Biochemist: The target is TonB from Kordia, with this sequence: MKKFIIPALICLTVQFVFSQKATDMSTPKVSPNGTINFSVMDNAPQLEGCKSAGTVQQQNKCTAAKIENFIQQEFNNDIARSISNNSANNAIYIRFIINKQGNVENVGVRTNDSNLKAEVERIIKKLPTFSRGTHRGTNVNVSYALNLKADRLIRK

The starting minibinder is: SKEAYLKAKNELIEQLEKLQAKLNPDSKIYQILKNLIGELVFVKKEEFPFILDGLKKFVSAMASKIEPELLKKIEEAMEKAEKAYEEWIAEQ

Structural biologist: All structures and binding outcomes here are predictions from modelled complexes, not measurements.

Biochemist: Is the Asp26Phe + Ile32Arg variant a stronger binder than the start?

Structural biologist: No, it is predicted to be equivalent, so we keep the start. Binder Phe26 rests against target Lys61, giving up aspartate's salt bridge there and a backbone hydrogen bond to target Gln57. Binder Arg32 loses isoleucine's packing against target Val40. The binder shifts, and new contacts with target Val30, Ala145 and Asn147 may compensate.

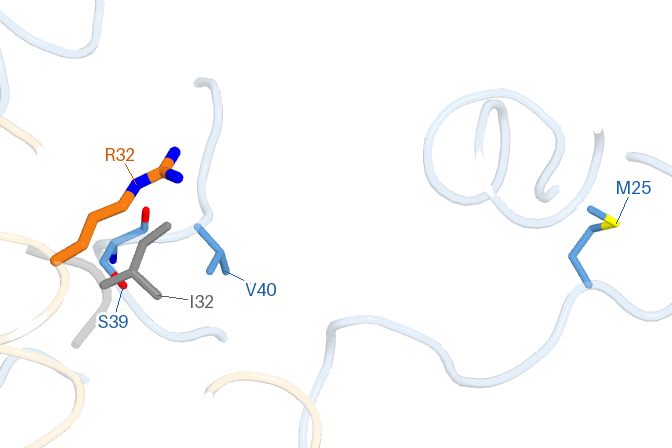
Ile32Arg, with the old side chain gray, the new one orange, and target Met25, Ser39 and Val40 blue. Each close-up shows one of several predicted models, with close polar atoms joined by dashes; only those that persist from model to model count as bonds in the text.

Biochemist: Would the binder bind better or worse after Phe42Gln?

Structural biologist: Far worse, the prediction says. Phe42, on the binder's second helix, lies across target strand residues Tyr93, Ile94, Arg95, Gly108, Val109 and Arg110. Glutamine yields no reliable complex, probably because a polar amide cannot replace that broad nonpolar ring.

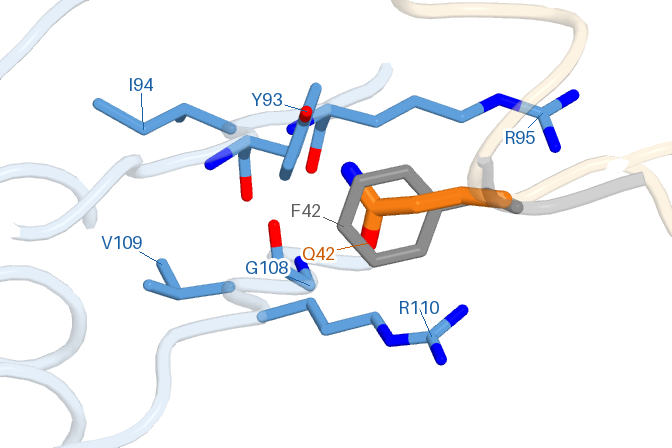
Phe42Gln beside target Tyr93, Arg95 and Arg110.

Biochemist: True or false: Leu36Ala + Phe42Asp binds about as well as the start?

Structural biologist: False; predicted binding is far worse, with no convincing placement. Binder Leu36 has no consistent target contact, so I suspect the lost ring, though this step cannot separate the edits.

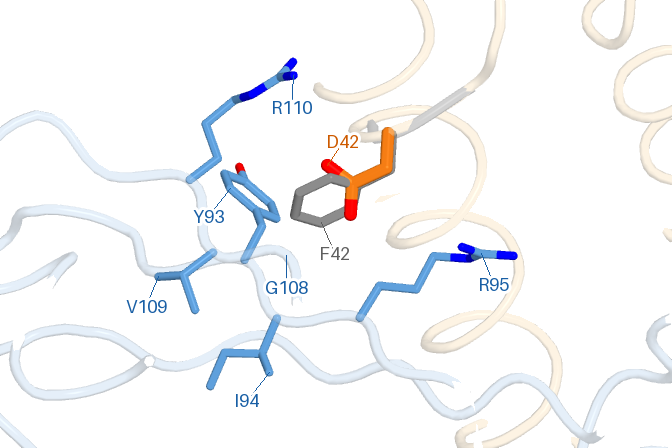
Phe42Asp overlaid on the earlier pose, near target Tyr93, Arg95 and Arg110.

Biochemist: Is Leu36Ala + Phe42Gln a poorer binder than the start?

Structural biologist: Yes, much poorer in the model, and its position is uncertain. Phe42Gln already does that alone, so we learn little about Leu36Ala except that it offers no rescue.

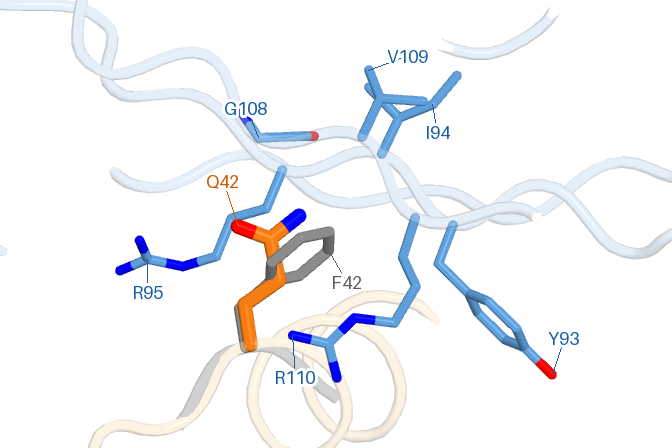
Phe42Gln overlaid on the earlier pose, near target Tyr93, Arg95 and Arg110.

Biochemist: Is the binder worse after Phe42Asn?

Structural biologist: Yes, it is expected to bind far worse. No dependable complex emerges; asparagine is presumably too small and polar to cover the target strands as phenylalanine does.

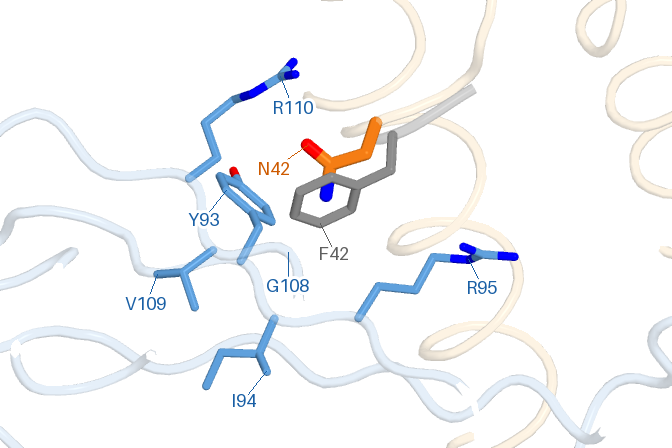
Phe42Asn overlaid on the earlier pose, near target Tyr93, Arg95 and Arg110.

Biochemist: If we make Gln31Lys + Phe50Tyr, do we lose affinity?

Structural biologist: No, predicted affinity holds, though neither edit is kept. Binder Gln31 only grazes the target, whereas lysine makes a backbone hydrogen bond to target Ser39. Binder Tyr50 retains packing on target Pro32 but not Ser31. The pose shifts, and binder Lys34 loses target Glu68 and Leu146, so gains and losses may cancel.

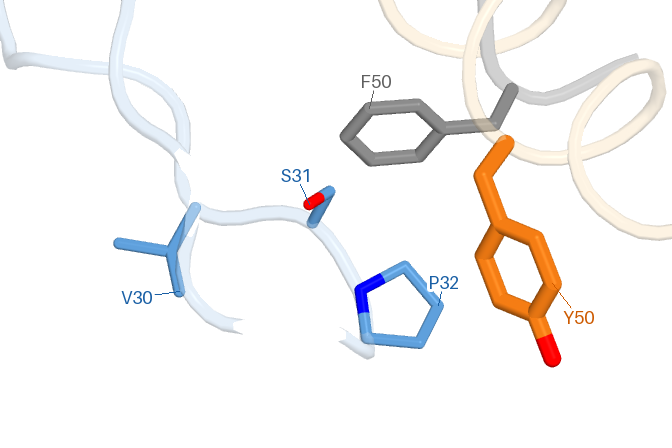
Phe50Tyr beside target Val30, Ser31 and Pro32.

Biochemist: Is Glu39Met a stronger binder than the start?

Structural biologist: No, it is predicted to be far weaker. Glu39, on the binder's second helix, forms a salt bridge with target Arg95 and a hydrogen bond to target Ser143. Methionine has no carboxylate for either, which may explain why the variant cannot be placed reliably.

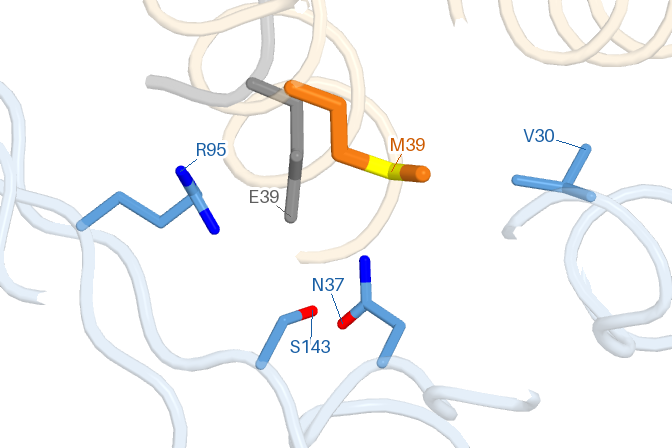
Glu39Met beside target Asn37, Arg95 and Ser143.

Biochemist: Would binding be better or worse after Phe42Asp alone?

Structural biologist: Much worse, as modelled, so this edit is damaging even without Leu36Ala. No clear binding mode remains. Despite the target arginines nearby, negative charge apparently cannot substitute for the ring's packing.

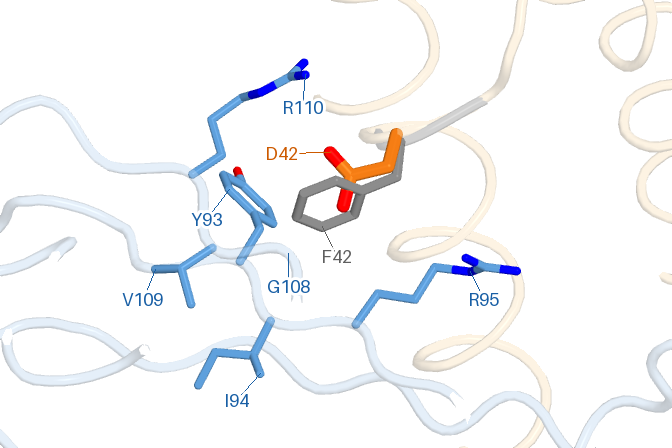
Phe42Asp overlaid on the earlier pose, near target Tyr93, Arg95 and Arg110.

Biochemist: Gln31Met + Phe42Glu and the start bind about equally. True or false?

Structural biologist: False; computed binding is far worse, with no trustworthy pose. Binder Gln31 is peripheral, so losing the ring is the likelier cause, although neither edit is isolated here.

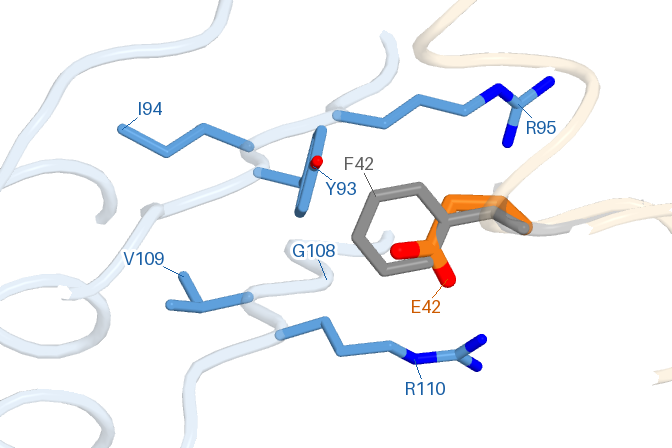
Phe42Glu overlaid on the earlier pose, near target Tyr93, Arg95 and Arg110.

Biochemist: Is Ile37His + Glu47Lys a poorer binder?

Structural biologist: Yes, far poorer by prediction. Binder Ile37 brushes target Tyr93 and Asn147, while binder Glu47 hydrogen-bonds to target Asn33. The variant has no reliable placement; the polar ring, the charge reversal or both could be responsible.

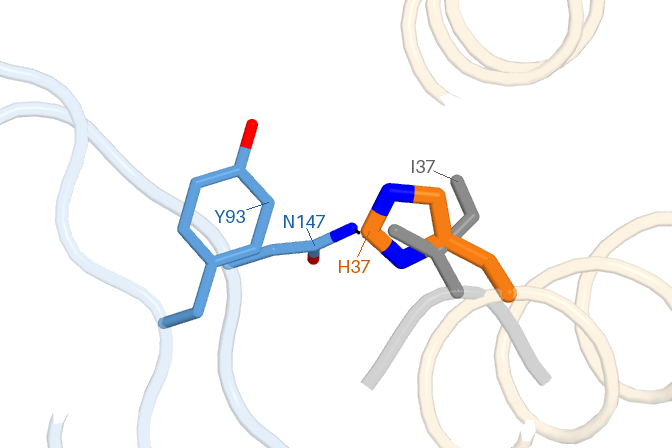
Ile37His beside target Tyr93 and Asn147.

Biochemist: Is the binder worse after Ser60Asp?

Structural biologist: No, it is expected to bind about the same. Neither side chain, on the binder's third helix, steadily touches the target. In the shifted pose, binder Asn35 reaches target Ser39 and binder Lys57 meets target Met25, while the salt bridge to target Glu68 goes.

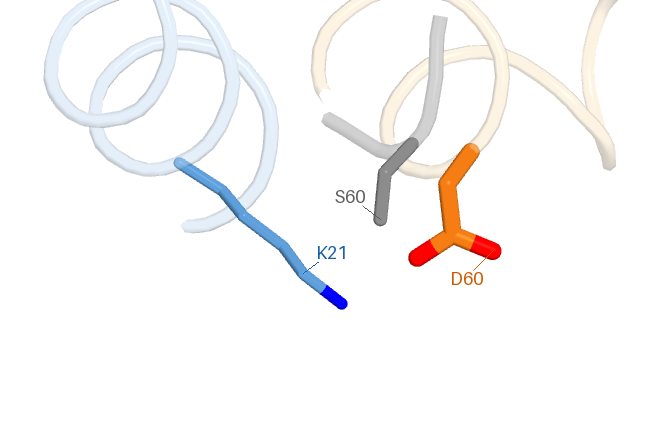
Ser60Asp with target Lys21.

Biochemist: If we make Asp26Asn, do we lose affinity?

Structural biologist: No, modelled affinity is kept, and the start remains the best design so far. This binder loop residue now just leans on target Lys61, without the salt bridge or the hydrogen bond to target Gln57. Both seem dispensable.

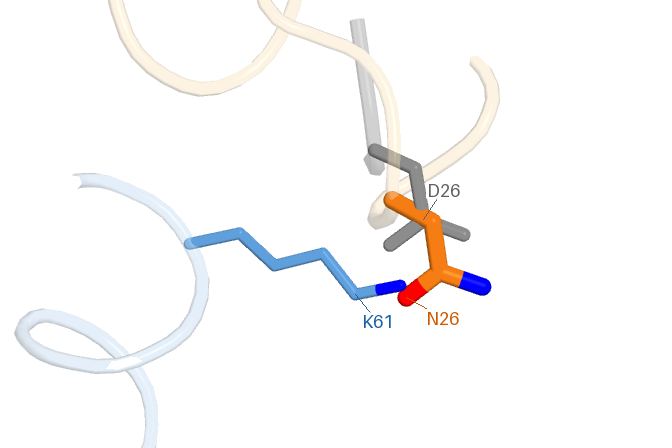
Asp26Asn beside target Lys61.

Biochemist: Is Asn35Gln a stronger binder than the best design so far?

Structural biologist: Yes, far stronger in the prediction, and the edit is carried forward. Asn35, on the binder's second helix, packs against and hydrogen-bonds to target Asn37. Glutamine keeps that packing, adds target Ser39, and hydrogen-bonds instead to the backbone of target Ser143. Its extra methylene plausibly lets the amide reach that strand. Binder Ile29 and Ala61 also settle against target Met25, while binder Lys34 loses its salt bridge with target Glu68.

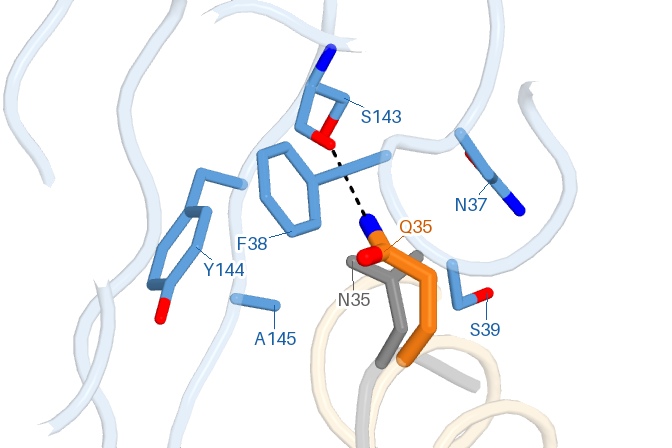
Asn35Gln beside target Asn37, Ser39 and Ser143.

Biochemist: Would that new design bind better or worse after Gln31Met?

Structural biologist: Neither; predicted binding is similar, so we leave the edit out. Methionine rests on target Asn60, where glutamine only skims target Ser39, but binder Ile29 loses its contact with target Met25.

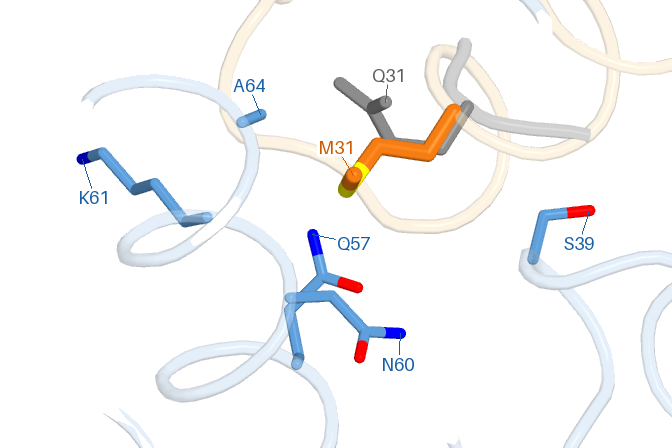
Gln31Met beside target Ser39 and Asn60.

Biochemist: True or false: Phe42Tyr and the best design so far bind about equally?

Structural biologist: False; the variant is predicted to bind far worse, with no convincing complex. Tyrosine adds only a hydroxyl, so the patch on the target strands may lack room for it or a hydrogen-bond partner. Every replacement tried here is more polar than phenylalanine.

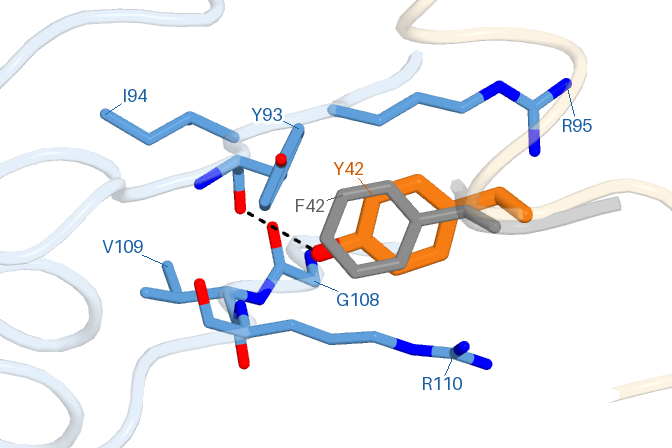
Phe42Tyr beside target Tyr93, Arg95 and Arg110.

Biochemist: Is Gly38Trp + Ser60Glu a poorer binder?

Structural biologist: Yes, much poorer as computed, and it cannot be positioned with confidence. Binder Gly38 just touches target Ala145, and binder Ser60 brushes target Lys21. Tryptophan may crowd the helix away from the target strand, but this step does not isolate it.

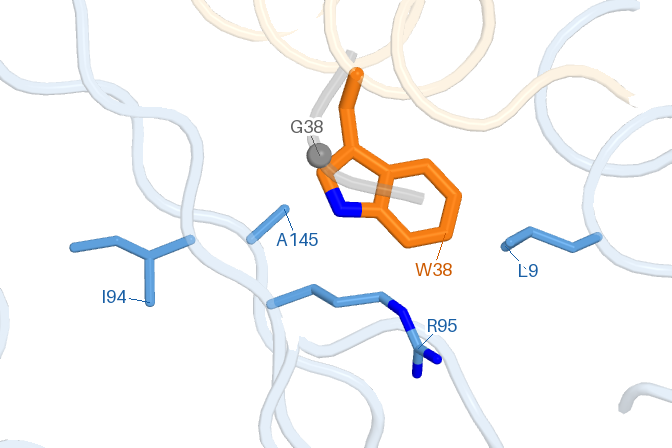
Gly38Trp beside target Ile94, Arg95 and Ala145.

Biochemist: Is the binder worse after Ile29Pro?

Structural biologist: Yes, predicted binding is worse. Isoleucine's packing against target Met25 disappears. That contact also goes with Gln31Met at no net cost, so proline may additionally disturb the backbone of the binder's second helix.

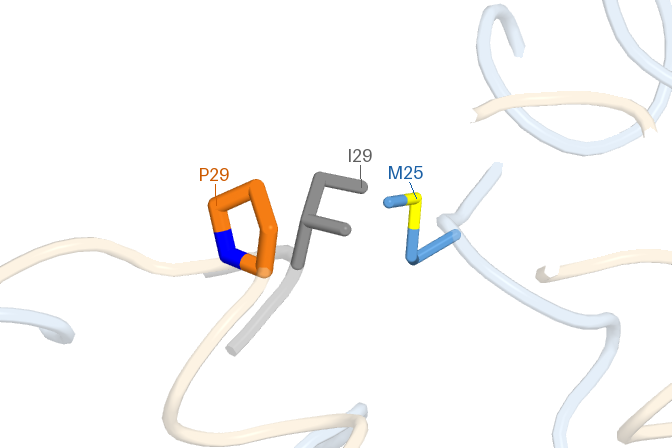
Ile29Pro with target Met25.

Biochemist: If we make Lys34Arg + Lys57Asp, do we lose affinity?

Structural biologist: No, predicted affinity rises, and both edits are kept. Binder Arg34 lies against target Leu146, as lysine does. On the binder's third helix, Lys57 sits near the like charge of target Lys29, whereas aspartate forms a salt bridge with it. Binder Asp26 also gains packing against target Lys61. Turning repulsion into attraction is a plausible explanation, but neither edit is tested alone.

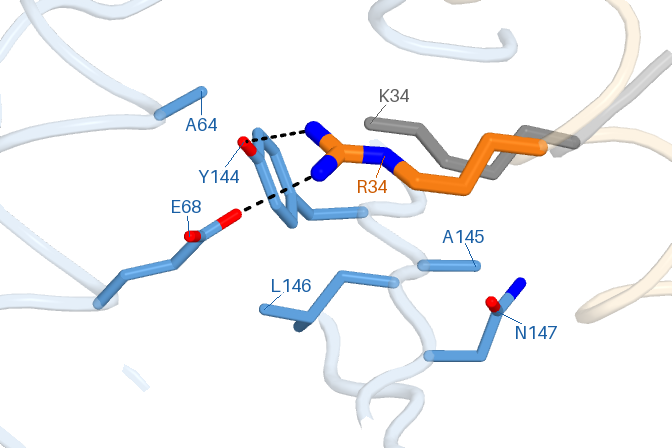
Lys34Arg beside target Glu68, Leu146 and Asn147.

Biochemist: Which design ranks best overall?

Structural biologist: The one carrying Lys34Arg + Asn35Gln + Lys57Asp, predicted to bind far better than the start, with a confidently modelled interface: SKEAYLKAKNELIEQLEKLQAKLNPDSKIYQILRQLIGELVFVKKEEFPFILDGLKDFVSAMASKIEPELLKKIEEAMEKAEKAYEEWIAEQ

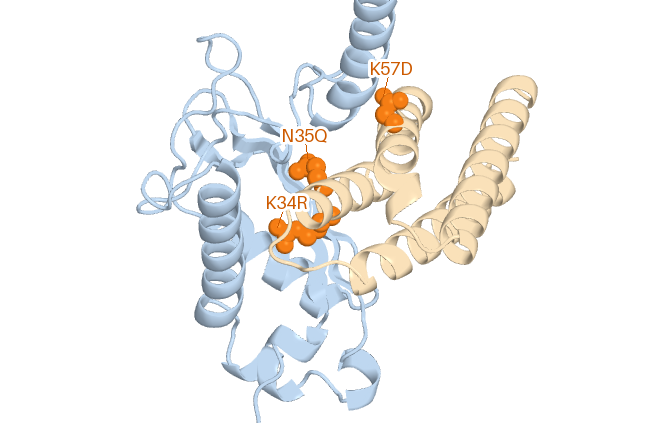
The whole final complex, with the target pale blue, the binder pale orange, and side chains that differ from the start as orange spheres.

Biochemist: What does this target want from a binder?

Structural biologist: The predictions favor an interface built on the binder's second helix: phenylalanine at 42 across the target strands, glutamate at 39 pairing with target Arg95 and Ser143, and glutamine at 35 reaching the backbone of target Ser143. They also favor, as a pair, arginine at 34 against target Leu146 and aspartate at 57 opposite target Lys29. Around these, nonpolar binder residues Ile32, Phe58, Ala61 and Met62 cover target Met25, while binder Ile37 and Val41 meet target Tyr93.

Binder positions 26, 31 and 60 tolerate some change without predicted gain. The models argue against polar or charged replacements at 42, even tyrosine, as well as methionine at 39 and proline at 29. Ile37His + Glu47Lys and Gly38Trp + Ser60Glu are also disfavored, though only as pairs can they be judged.